Client: The target is a GRAM domain-containing protein from Nitrososphaerota: MSFEPQEGEKVLLREDCAEDRLKSGVLILTNKRILFQKTEGRMATFSKKEGEIILDIPLQAISAFRAEGFLVKKFVIVAVDQTYKFGVFSNSKWEKEMRQAKGL

The starting antibody Fv, numbered sequentially along its heavy (HC) and light (LC) chains, is: VH: QVQLVQSGAEVKKPGASVKVSCKASGYTDTFNVTHWVRQAPGQGLEWMGRILYKYGDTKYAPRLQDRVTMTRDTSTSTVYMELSSLRSEDTAVYYCARIIYTDNGKEMYWGQGTTVTVSS VL: DVVMTQSPLSLPVTLGQPASISCKSSQSVVHSNGLTLLNWFQQRPGQSPRRLIYELSKRSSGVPDRFSGSGSGTDFTLKISRVEAEDVGVYYCMQDGHTPYTFGQGTRLEIK

In silico complex, binder last:
């Protein structure tokens, strides 16, 4: 299922990332939710293509989040009680944007 | 309006298994969590585990993790809890409870409960 | 496991009077983002539980404002400002900050 913005939904951050269980994809933060969209590295033509949305988590379900690491930078979220660690370039920017999106 | 309907009461012998179903109506395909909670006669509530419905991820209470399995069937909007190697102390009412996340926060719905009686 | 200890276990109350239930956790239930993951449930006789309060002090939809939750650290309180006949039942605190999630032993509220 591809990403379809809801009424009043704005994309705040979007970045190619990797996660140990989900592998390669695009992490998308909006004012309503965080999403992980799978990318298909073996797609025909060897170009990046939007794949299936395999995480679609409302901000209200995020119980904890943090930037982690200095050399190997991760943005960490806990969805309910499930941890995801996303490899991203500017993990502190992700933490700041999530905090702002949750009104914290 | 979300409603959760559980399967009917069961009587089992020690050593058997039981599988309780929890079917949602009024359901959307957004992120949600189903918990299973049991209550022995005259006793308090015990959390057994939860399943992230859309993704199938589970966590179980360590006391039960060797005997409990939670699954879902997205085509029927149904979650299952199976408890194996039943003992008399597993006699309880078993509840499913679902949390749905909306713009207004967390909404929680409970099934009606399923009585499981384990007797020799 | 986080042990949740409620007091009193039995609470007879006169209609229209306030009621207060205490819950203590054996360890902090505060997550890193500052949320206190403490809940209160009500179970009326013969019924399924229902959640009254989540995240320390947020009332669930349809819960009257005479119910309030508060606390800090490991000490938590559910207050009912004026008890009504429909409030009879057993009240449980529950933490969902650490797996396994755990409930208090329950407080039976009765009209005397």
């Amino acid at each position: 299922m591809s990403f379809e913005p809801q009424e009043g939904e704005k994309v705040l951050l979007r970045e190619d990332c990797a996660e140990d269980r989900l592998k390669s994809g695009v992490l998308i933060l909006t004012n309503k939710r965080i999403l992980f969209q799978k990318t298909e590295g073996r797609m025909a033509t060897f170009s990046k293509k939007e794949g299936e949305i395999i995480l679609d988590i409302p901000l209200q379900a995020i119980s904890a989040f943090r930037a982690e690491g200095f050399l190997v930078k991760k943005f960490v979220i806990v969805a309910v009680d499930q941890t995801y660690k996303f490899g991203v370039f500017s993990n502190s920017k992700w933490e700041k944007e999530m905090r702002q999106a949750k009104g914290l | 309006q979300v409603q959760l309907v559980q399967s009917g009461a069961e009587v089992k012998k020690p050593g058997a298994s039981v599988k309780v179903s929890c079917k949602a109506s009024g359901y959307t395909d957004t992120f949600n969590v189903t918990h299973w909670v049991r209550q022995a006669p005259g006793q308090g509530l015990e959390w057994m585990g939860r399943i992230l419905y859309k993704y199938g991820d589970t966590k179980y209470a360590p006391r039960l993790q060797d005997r409990v399995t939670m699954t879902r069937d997205t085509s029927t909007s149904t979650v299952y809890m199976e408890l194996s190697s039943l003992r008399s102390e597993d006699t309880a009412v078993y509840y499913c409870a679902r949390i749905i996340y909306t713009d207004n926060g967390k909404e929680m719905y409970w099934g009606q409960g399923t009585t499981v009686t384990v007797s020799s | 496991d986080v042990v949740m200890t409620q007091s009193p276990l039995s609470l007879p109350v006169t209609l229209g009077q306030p009621a207060s239930i205490s819950c203590k956790s054996s360890q902090s239930v505060v997550h890193s983002n500052g949320l206190t993951l403490l809940n209160w449930f009500q179970q009326r006789p013969g019924q399924s539980p229902r959640r009254l309060i989540y995240e320390l002090s947020k009332r669930s939809s349809g819960v009257p404002d005479r119910f309030s939750g508060s606390g800090s650290g490991t000490d938590f309180t559910l207050k009912i400002s004026r008890v009504e006949a429909e409030d009879v039942g057993v009240y449980y605190c529950m933490q969902d900050g650490h797996t396994p999630y755990t409930f208090g032993q329950g407080t039976r509220l009765e009209i005397k």

Consultant: All the structures and binding changes here are computed predictions, not experimental observations.

Client: What does HC R50K do in the first trial?

Consultant: It is predicted to weaken binding. HC Arg50 forms a salt bridge with target Asp81 and a hydrogen bond to target Gln82. Lysine keeps the charge, so arginine's reach and branched tip may matter, but the variant has no reliable placement to confirm this. The starting design remains the parent sequence.

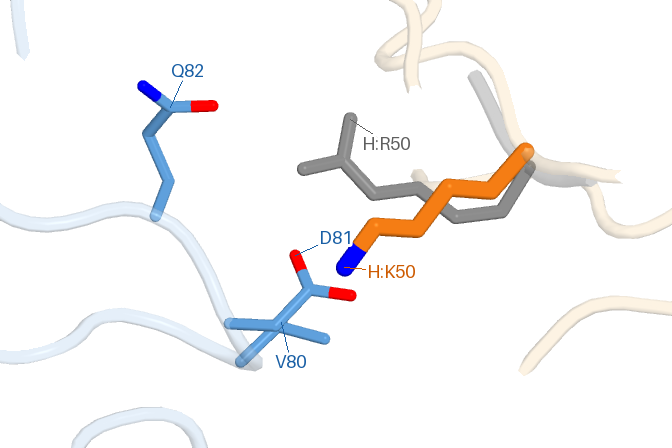
HC R50K overlaid on the parent pose near target Val80, Asp81 and Gln82, with the old side chain gray, the new one orange and target residues blue. These views use one predicted model apiece and draw its polar contacts as dashes; the discussion ignores those that don't recur across predictions.

Client: How does HC Y101D fare?

Consultant: It is inferior by the score and is dropped. HC Tyr101, in CDR-H3, rests against target Pro58, Gln60 and Ala61. Aspartate makes no lasting contact, and the antibody sits differently. A small, charged group probably cannot replace the ring's broad surface.

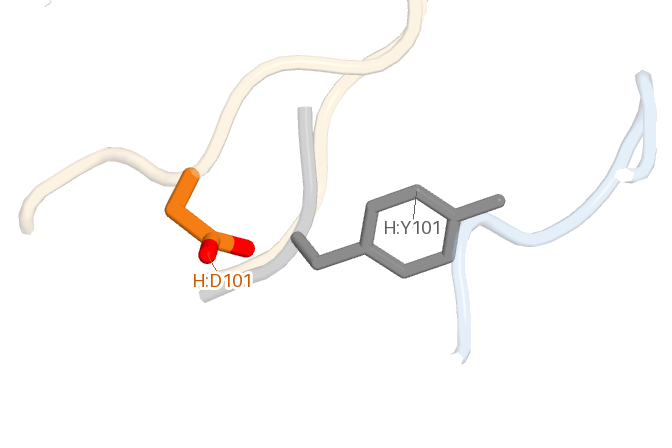
HC Y101D, with the parent binder overlaid on the variant's pose.

Client: And HC Y55L?

Consultant: That variant is predicted to bind far worse, so the parent sequence stands. HC Tyr55, in CDR-H2, lies against target Leu55 and hydrogen-bonds to the backbone of target Asp56. Leucine cannot make that bond, and its branched shape may fit poorly, though the variant's position is too uncertain to tell.

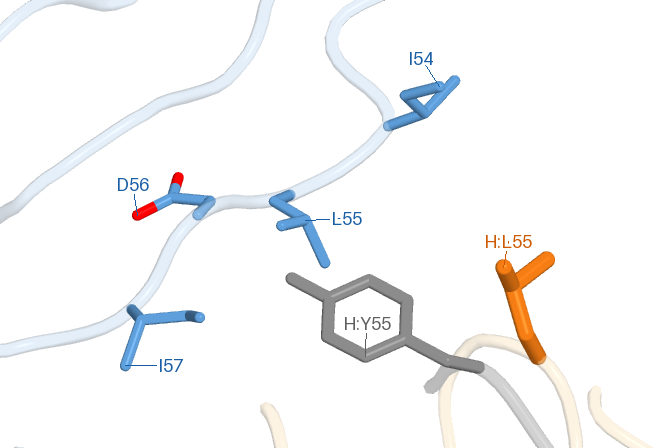
HC Y55L overlaid on the parent pose beside target Ile54, Leu55, Asp56 and Ile57.

Client: What happens with LC S32F?

Consultant: It is predicted to strengthen binding and enters the parent sequence. LC Ser32, in CDR-L1, only grazes target Ala64 and Phe65. Phenylalanine covers both and reaches target Arg66, Val76 and Val78, while LC His31 also gains contact with that last valine. Burying this largely nonpolar strand surface seems to outweigh two losses: the HC Arg50 hydrogen bond to target Gln82 and the HC Asp103 salt bridge to target Lys32.

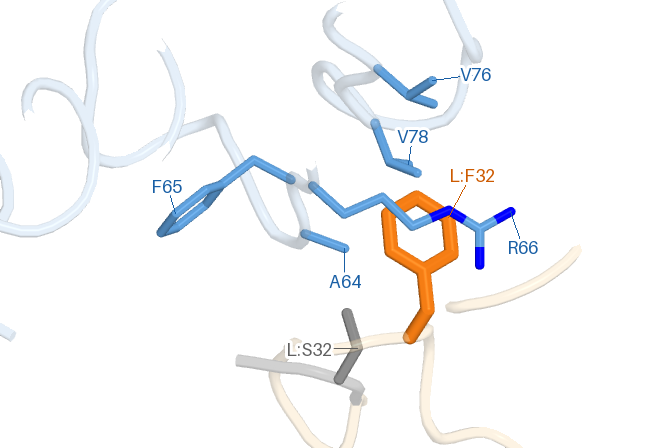
LC S32F with target Ala64, Phe65, Arg66, Val76 and Val78.

Client: What about HC F31Y?

Consultant: Predicted binding is about the same, and phenylalanine stays. HC Phe31, in CDR-H1, nestles against target Ile57, Pro58, Ala61 and Val80. Tyrosine retains only the proline and valine contacts, and HC Val33 loses touch with target Val80. The ring may preserve enough, but the contacts do not explain why these losses cost so little.

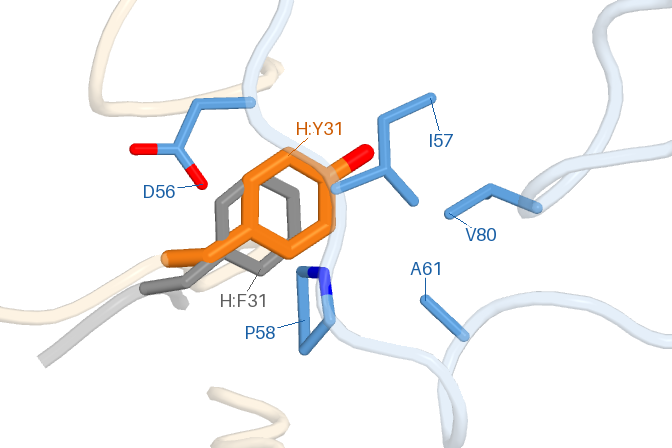
HC F31Y with target Ile57, Pro58, Ala61 and Val80.

Client: How does the trial of HC Y101F + HC G105F + LC G34I turn out?

Consultant: It is far inferior by the score, and none is kept. HC Phe101 still meets target Gln60 and Ala61 but trades target Pro58 for Val80. HC Gly105 skims target Gln60, and LC Gly34 skims target Ser63 and Ala64; their replacements find no stable partner. LC Leu37 also loses target Ser63. Replacing glycines may strain the loops, but no single mutation can be blamed.

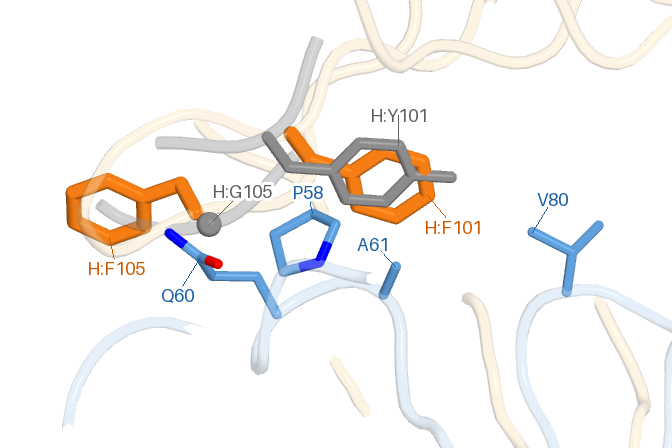
HC Y101F + HC G105F with target Pro58, Gln60, Ala61 and Val80.

Client: And HC Y55R + HC T102S + LC F32Y?

Consultant: Together they are predicted to impair binding greatly, and are discarded. At stake are the HC Tyr55 contacts with target Leu55 and Asp56, the HC Thr102 backbone hydrogen bond to target Gln60, and the patch under LC Phe32. A charge or hydroxyl could be costly on nonpolar surfaces, but without a dependable pose the cause is unresolved.

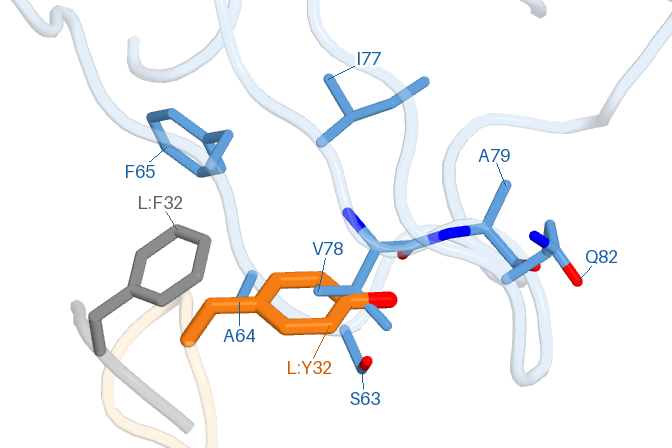
LC F32Y overlaid on the parent pose near target Ser63, Ala64, Phe65 and Val78.

Client: What does HC F31V give?

Consultant: It is predicted to bind worse and is set aside. The antibody adopts another pose, with HC Val31 against target Phe46 and Lys48, instead of the patch around target Pro58 and Val80. Since tyrosine is tolerated here, that patch probably needs a large ring more than hydrophobicity alone.

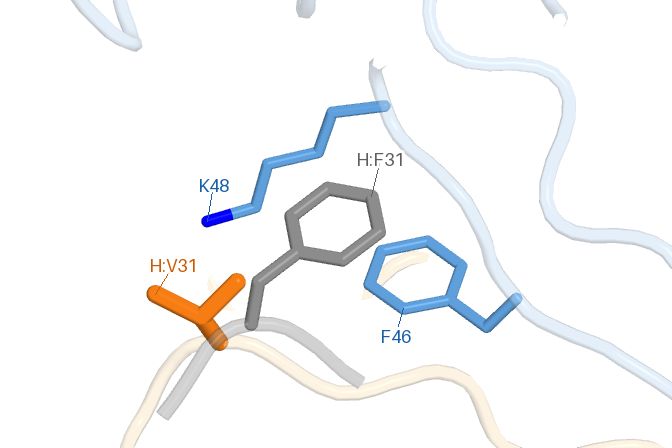
HC F31V with target Phe46 and Lys48, the parent binder overlaid on the variant's pose.

Client: What is the result for LC L35Q?

Consultant: It is predicted to weaken binding, so leucine remains. LC Leu35 leans on target Ser63, and their backbones share a hydrogen bond. Glutamine hardly reaches that serine. The leucine side chain may help hold CDR-L1 where the backbone bond can form.

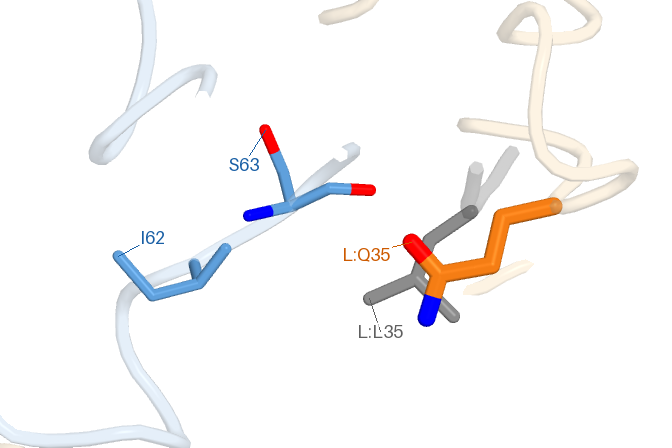
LC L35Q with target Ile62 and Ser63.

Client: And HC L52K?

Consultant: By the score it is far inferior, and the parent sequence is unchanged. HC Leu52 touches target Val80, pairing two hydrophobic side chains. The variant cannot be placed with confidence, but burying lysine's charge beside that valine would plausibly be costly.

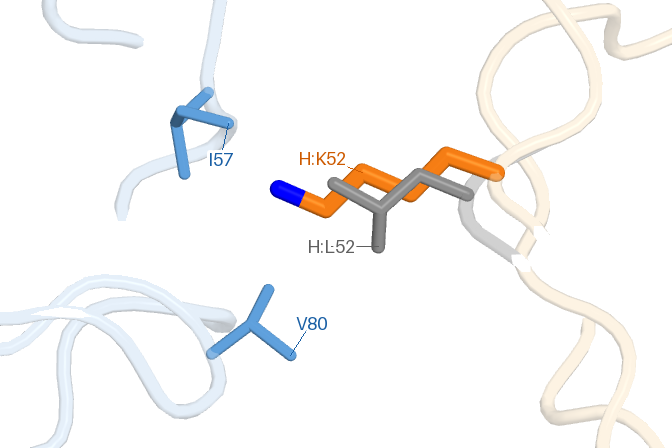
HC L52K overlaid on the parent pose near target Ile57 and Val80.

Client: How does LC H31N compare?

Consultant: It is predicted to improve binding and is carried forward. LC His31 sits against target Ala64 and Val78, whereas asparagine hydrogen-bonds to the backbone of target Ser63. LC Asn33 also gains contact with target Ala64. The compact amide may seat the loop better, apparently offsetting the loss of a salt bridge from HC Lys59 to target Asp81 and of the LC Leu37 contact with target Ser63.

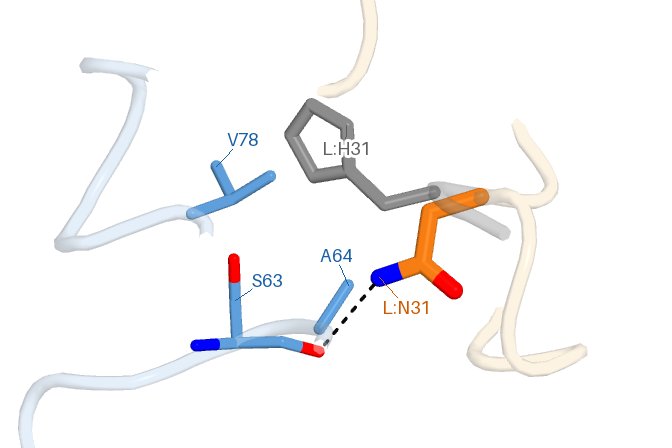
LC H31N with target Ser63, Ala64 and Val78.

Client: What comes of HC L52I + HC Y55M + LC Y101L?

Consultant: The combination is superior by the score and becomes the parent sequence. HC Ile52 presses on target Val80, which leucine by now only brushes. HC Met55 gives up the hydrogen bond to target Asp56 but lies along target Leu55 and Ile57. LC Leu101 loses tyrosine's hydrogen bond to target Asp81 and has no steady partner.

Meanwhile, HC Lys59 regains its salt bridge to target Asp81, and HC Lys54 meets target Asp56, though near the like charge of target Arg33. A closer CDR-H2 fit may explain the gain, but this trial cannot divide the credit.

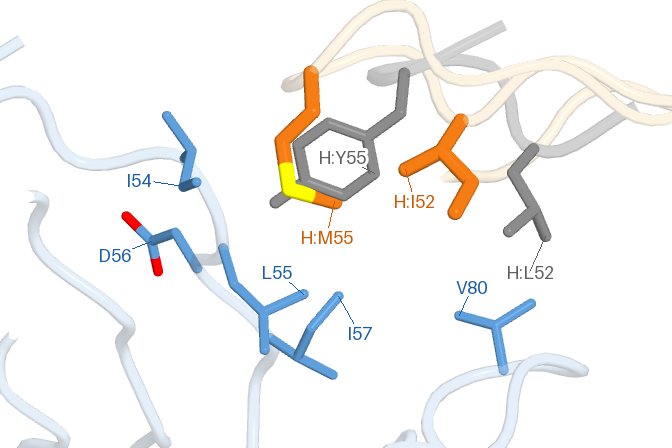
HC L52I + HC Y55M with target Leu55, Asp56, Ile57 and Val80.

Client: What about HC Y101V + HC T102N + LC N33L?

Consultant: This variant is predicted to bind far worse and is not retained. HC Val101 still contacts target Gln60 and Ala61, and HC position 102 remains marginal. LC Asn33 touches target Ala64 and hydrogen-bonds to the backbone of target Phe65, while leucine only rests on target Ser63. The pose shifts, parting HC Ile52 from target Val80 and HC Lys59 from target Gln82. The lost amide may contribute, but its effect is not isolated.

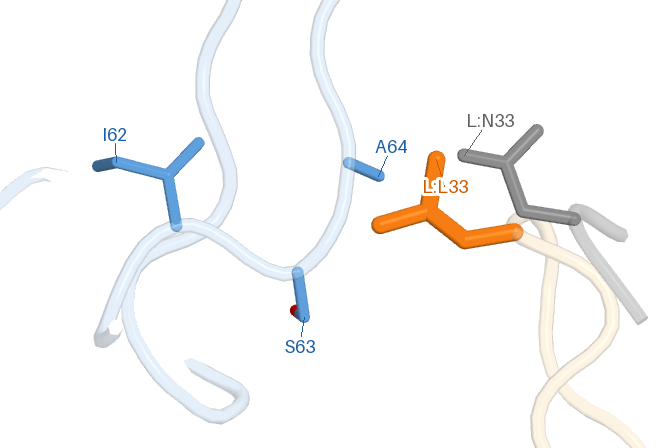
LC N33L with target Ile62, Ser63 and Ala64, the parent binder overlaid on the variant's pose.

Client: And HC D103N?

Consultant: It is roughly level by the score, so aspartate stays. Both side chains hydrogen-bond to target Gln60, suggesting that this CDR-H3 contact needs no negative charge.

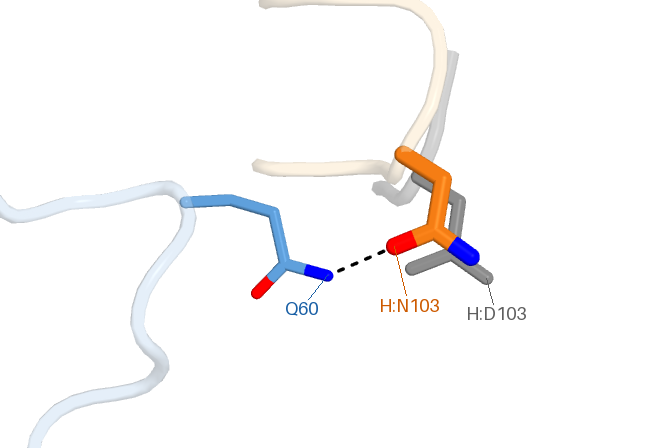
HC D103N with target Gln60.

Client: How does HC R50N do?

Consultant: It is predicted to impair binding, and arginine is kept. The salt bridge to target Asp81 becomes a hydrogen bond, and HC Lys59 loses its own bridge to that aspartate and its bond to target Gln82. A backbone hydrogen bond from HC Thr102 to target Gln60 appears not to compensate. Taken with the lysine result, this suggests that both charge and shape matter.

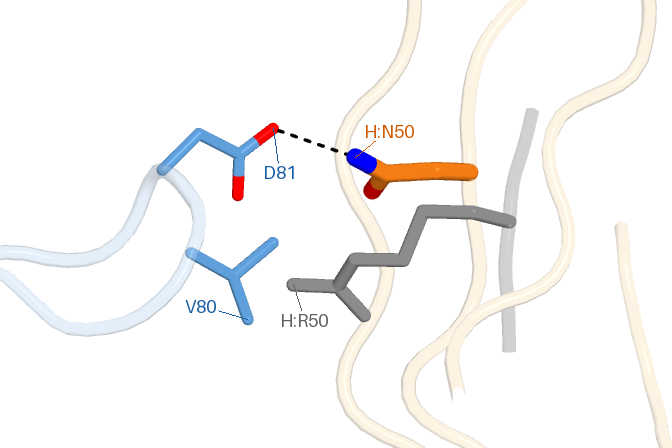
HC R50N with target Val80 and Asp81.

Client: What does HC M55Y show?

Consultant: Predicted binding is essentially unchanged, and methionine remains. Tyrosine restores the hydrogen bond to the backbone of target Asp56 but lacks methionine's packing on target Leu55 and Ile57. HC Lys54 draws away from target Asp56 and Arg33, and HC Lys59 loses target Gln82. These exchanges seem to balance, so methionine alone is unlikely to explain the earlier combined gain.

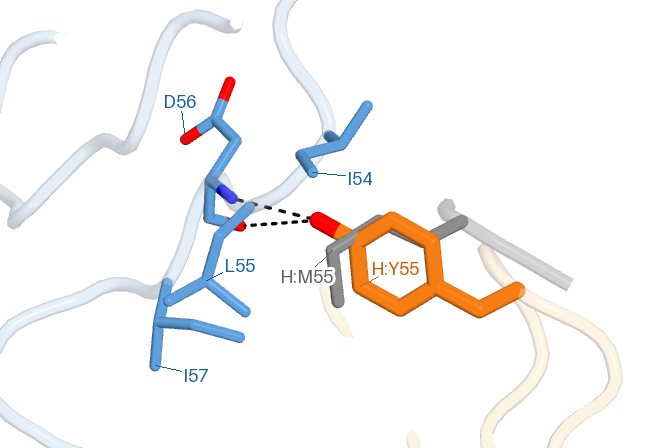
HC M55Y with target Ile54, Leu55, Asp56 and Ile57.

Client: What happens with HC F31H + HC V33Y + HC R50S?

Consultant: The set is predicted to weaken binding greatly and is dropped. In the parent sequence, HC Phe31 and HC Val33 both touch target Val80, while HC Arg50 pairs with target Asp81. Histidine is more polar, tyrosine bulkier and serine uncharged. Any could disturb this region, and no trustworthy pose emerges to distinguish them.

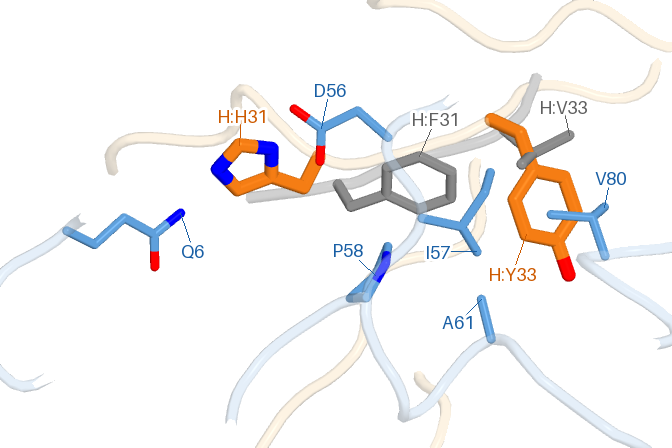
HC F31H + HC V33Y overlaid on the parent pose near target Ile57, Pro58, Ala61 and Val80.

Client: And HC D103Q?

Consultant: It is predicted to bind about equally well, leaving the parent sequence as it is. Glutamine also hydrogen-bonds to target Gln60, so this position seems to tolerate a longer polar side chain too.

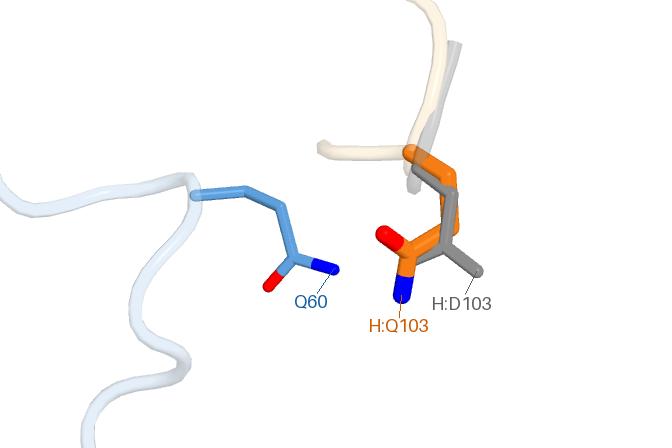
HC D103Q with target Gln60.

Client: Which design is best overall?

Consultant: The one carrying HC L52I + HC Y55M + LC H31N + LC S32F + LC Y101L. It is predicted to bind far better than the start, with a confidently modelled interface: VH: QVQLVQSGAEVKKPGASVKVSCKASGYTDTFNVTHWVRQAPGQGLEWMGRIIYKMGDTKYAPRLQDRVTMTRDTSTSTVYMELSSLRSEDTAVYYCARIIYTDNGKEMYWGQGTTVTVSS VL: DVVMTQSPLSLPVTLGQPASISCKSSQSVVNFNGLTLLNWFQQRPGQSPRRLIYELSKRSSGVPDRFSGSGSGTDFTLKISRVEAEDVGVYYCMQDGHTPLTFGQGTRLEIK

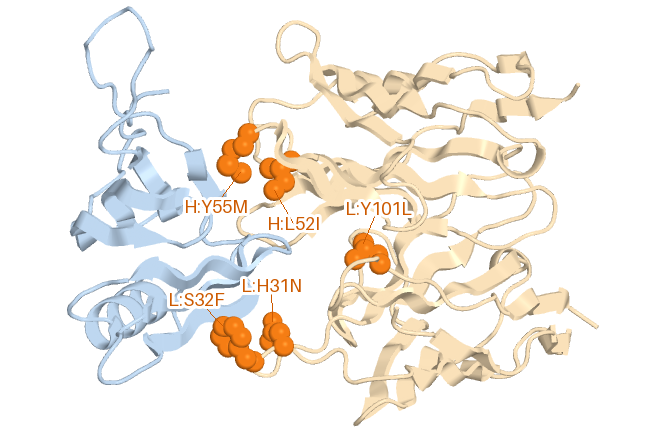
The final complex, with the target pale blue, the binder pale orange and side chains that differ from the start as orange spheres.

Client: What does this target want from a binder?

Consultant: The predictions favor covering two nonpolar patches. One, around target Ala64, Phe65, Val76 and Val78, suits LC Phe32. The other, around target Pro58 and Val80, suits phenylalanine or tyrosine at HC position 31, with HC Val33 and HC Ile52 alongside. Nearby, HC Tyr101 covers target Gln60 and Ala61, and HC position 55 accepts methionine or tyrosine.

Among polar contacts, they favor HC Arg50 at target Asp81, accompanied by HC Lys59, and LC Asn31 and LC Asn33 bonding to the target backbone at Ser63 and Phe65. HC position 103 takes aspartate, asparagine or glutamine alike.

They argue against valine at HC position 31, lysine or asparagine at HC 50, lysine at HC 52, leucine at HC 55, aspartate at HC 101 and glutamine at LC 35. Bulky replacements for HC Gly105 and LC Gly34 also look risky, although that evidence comes only from a combined trial.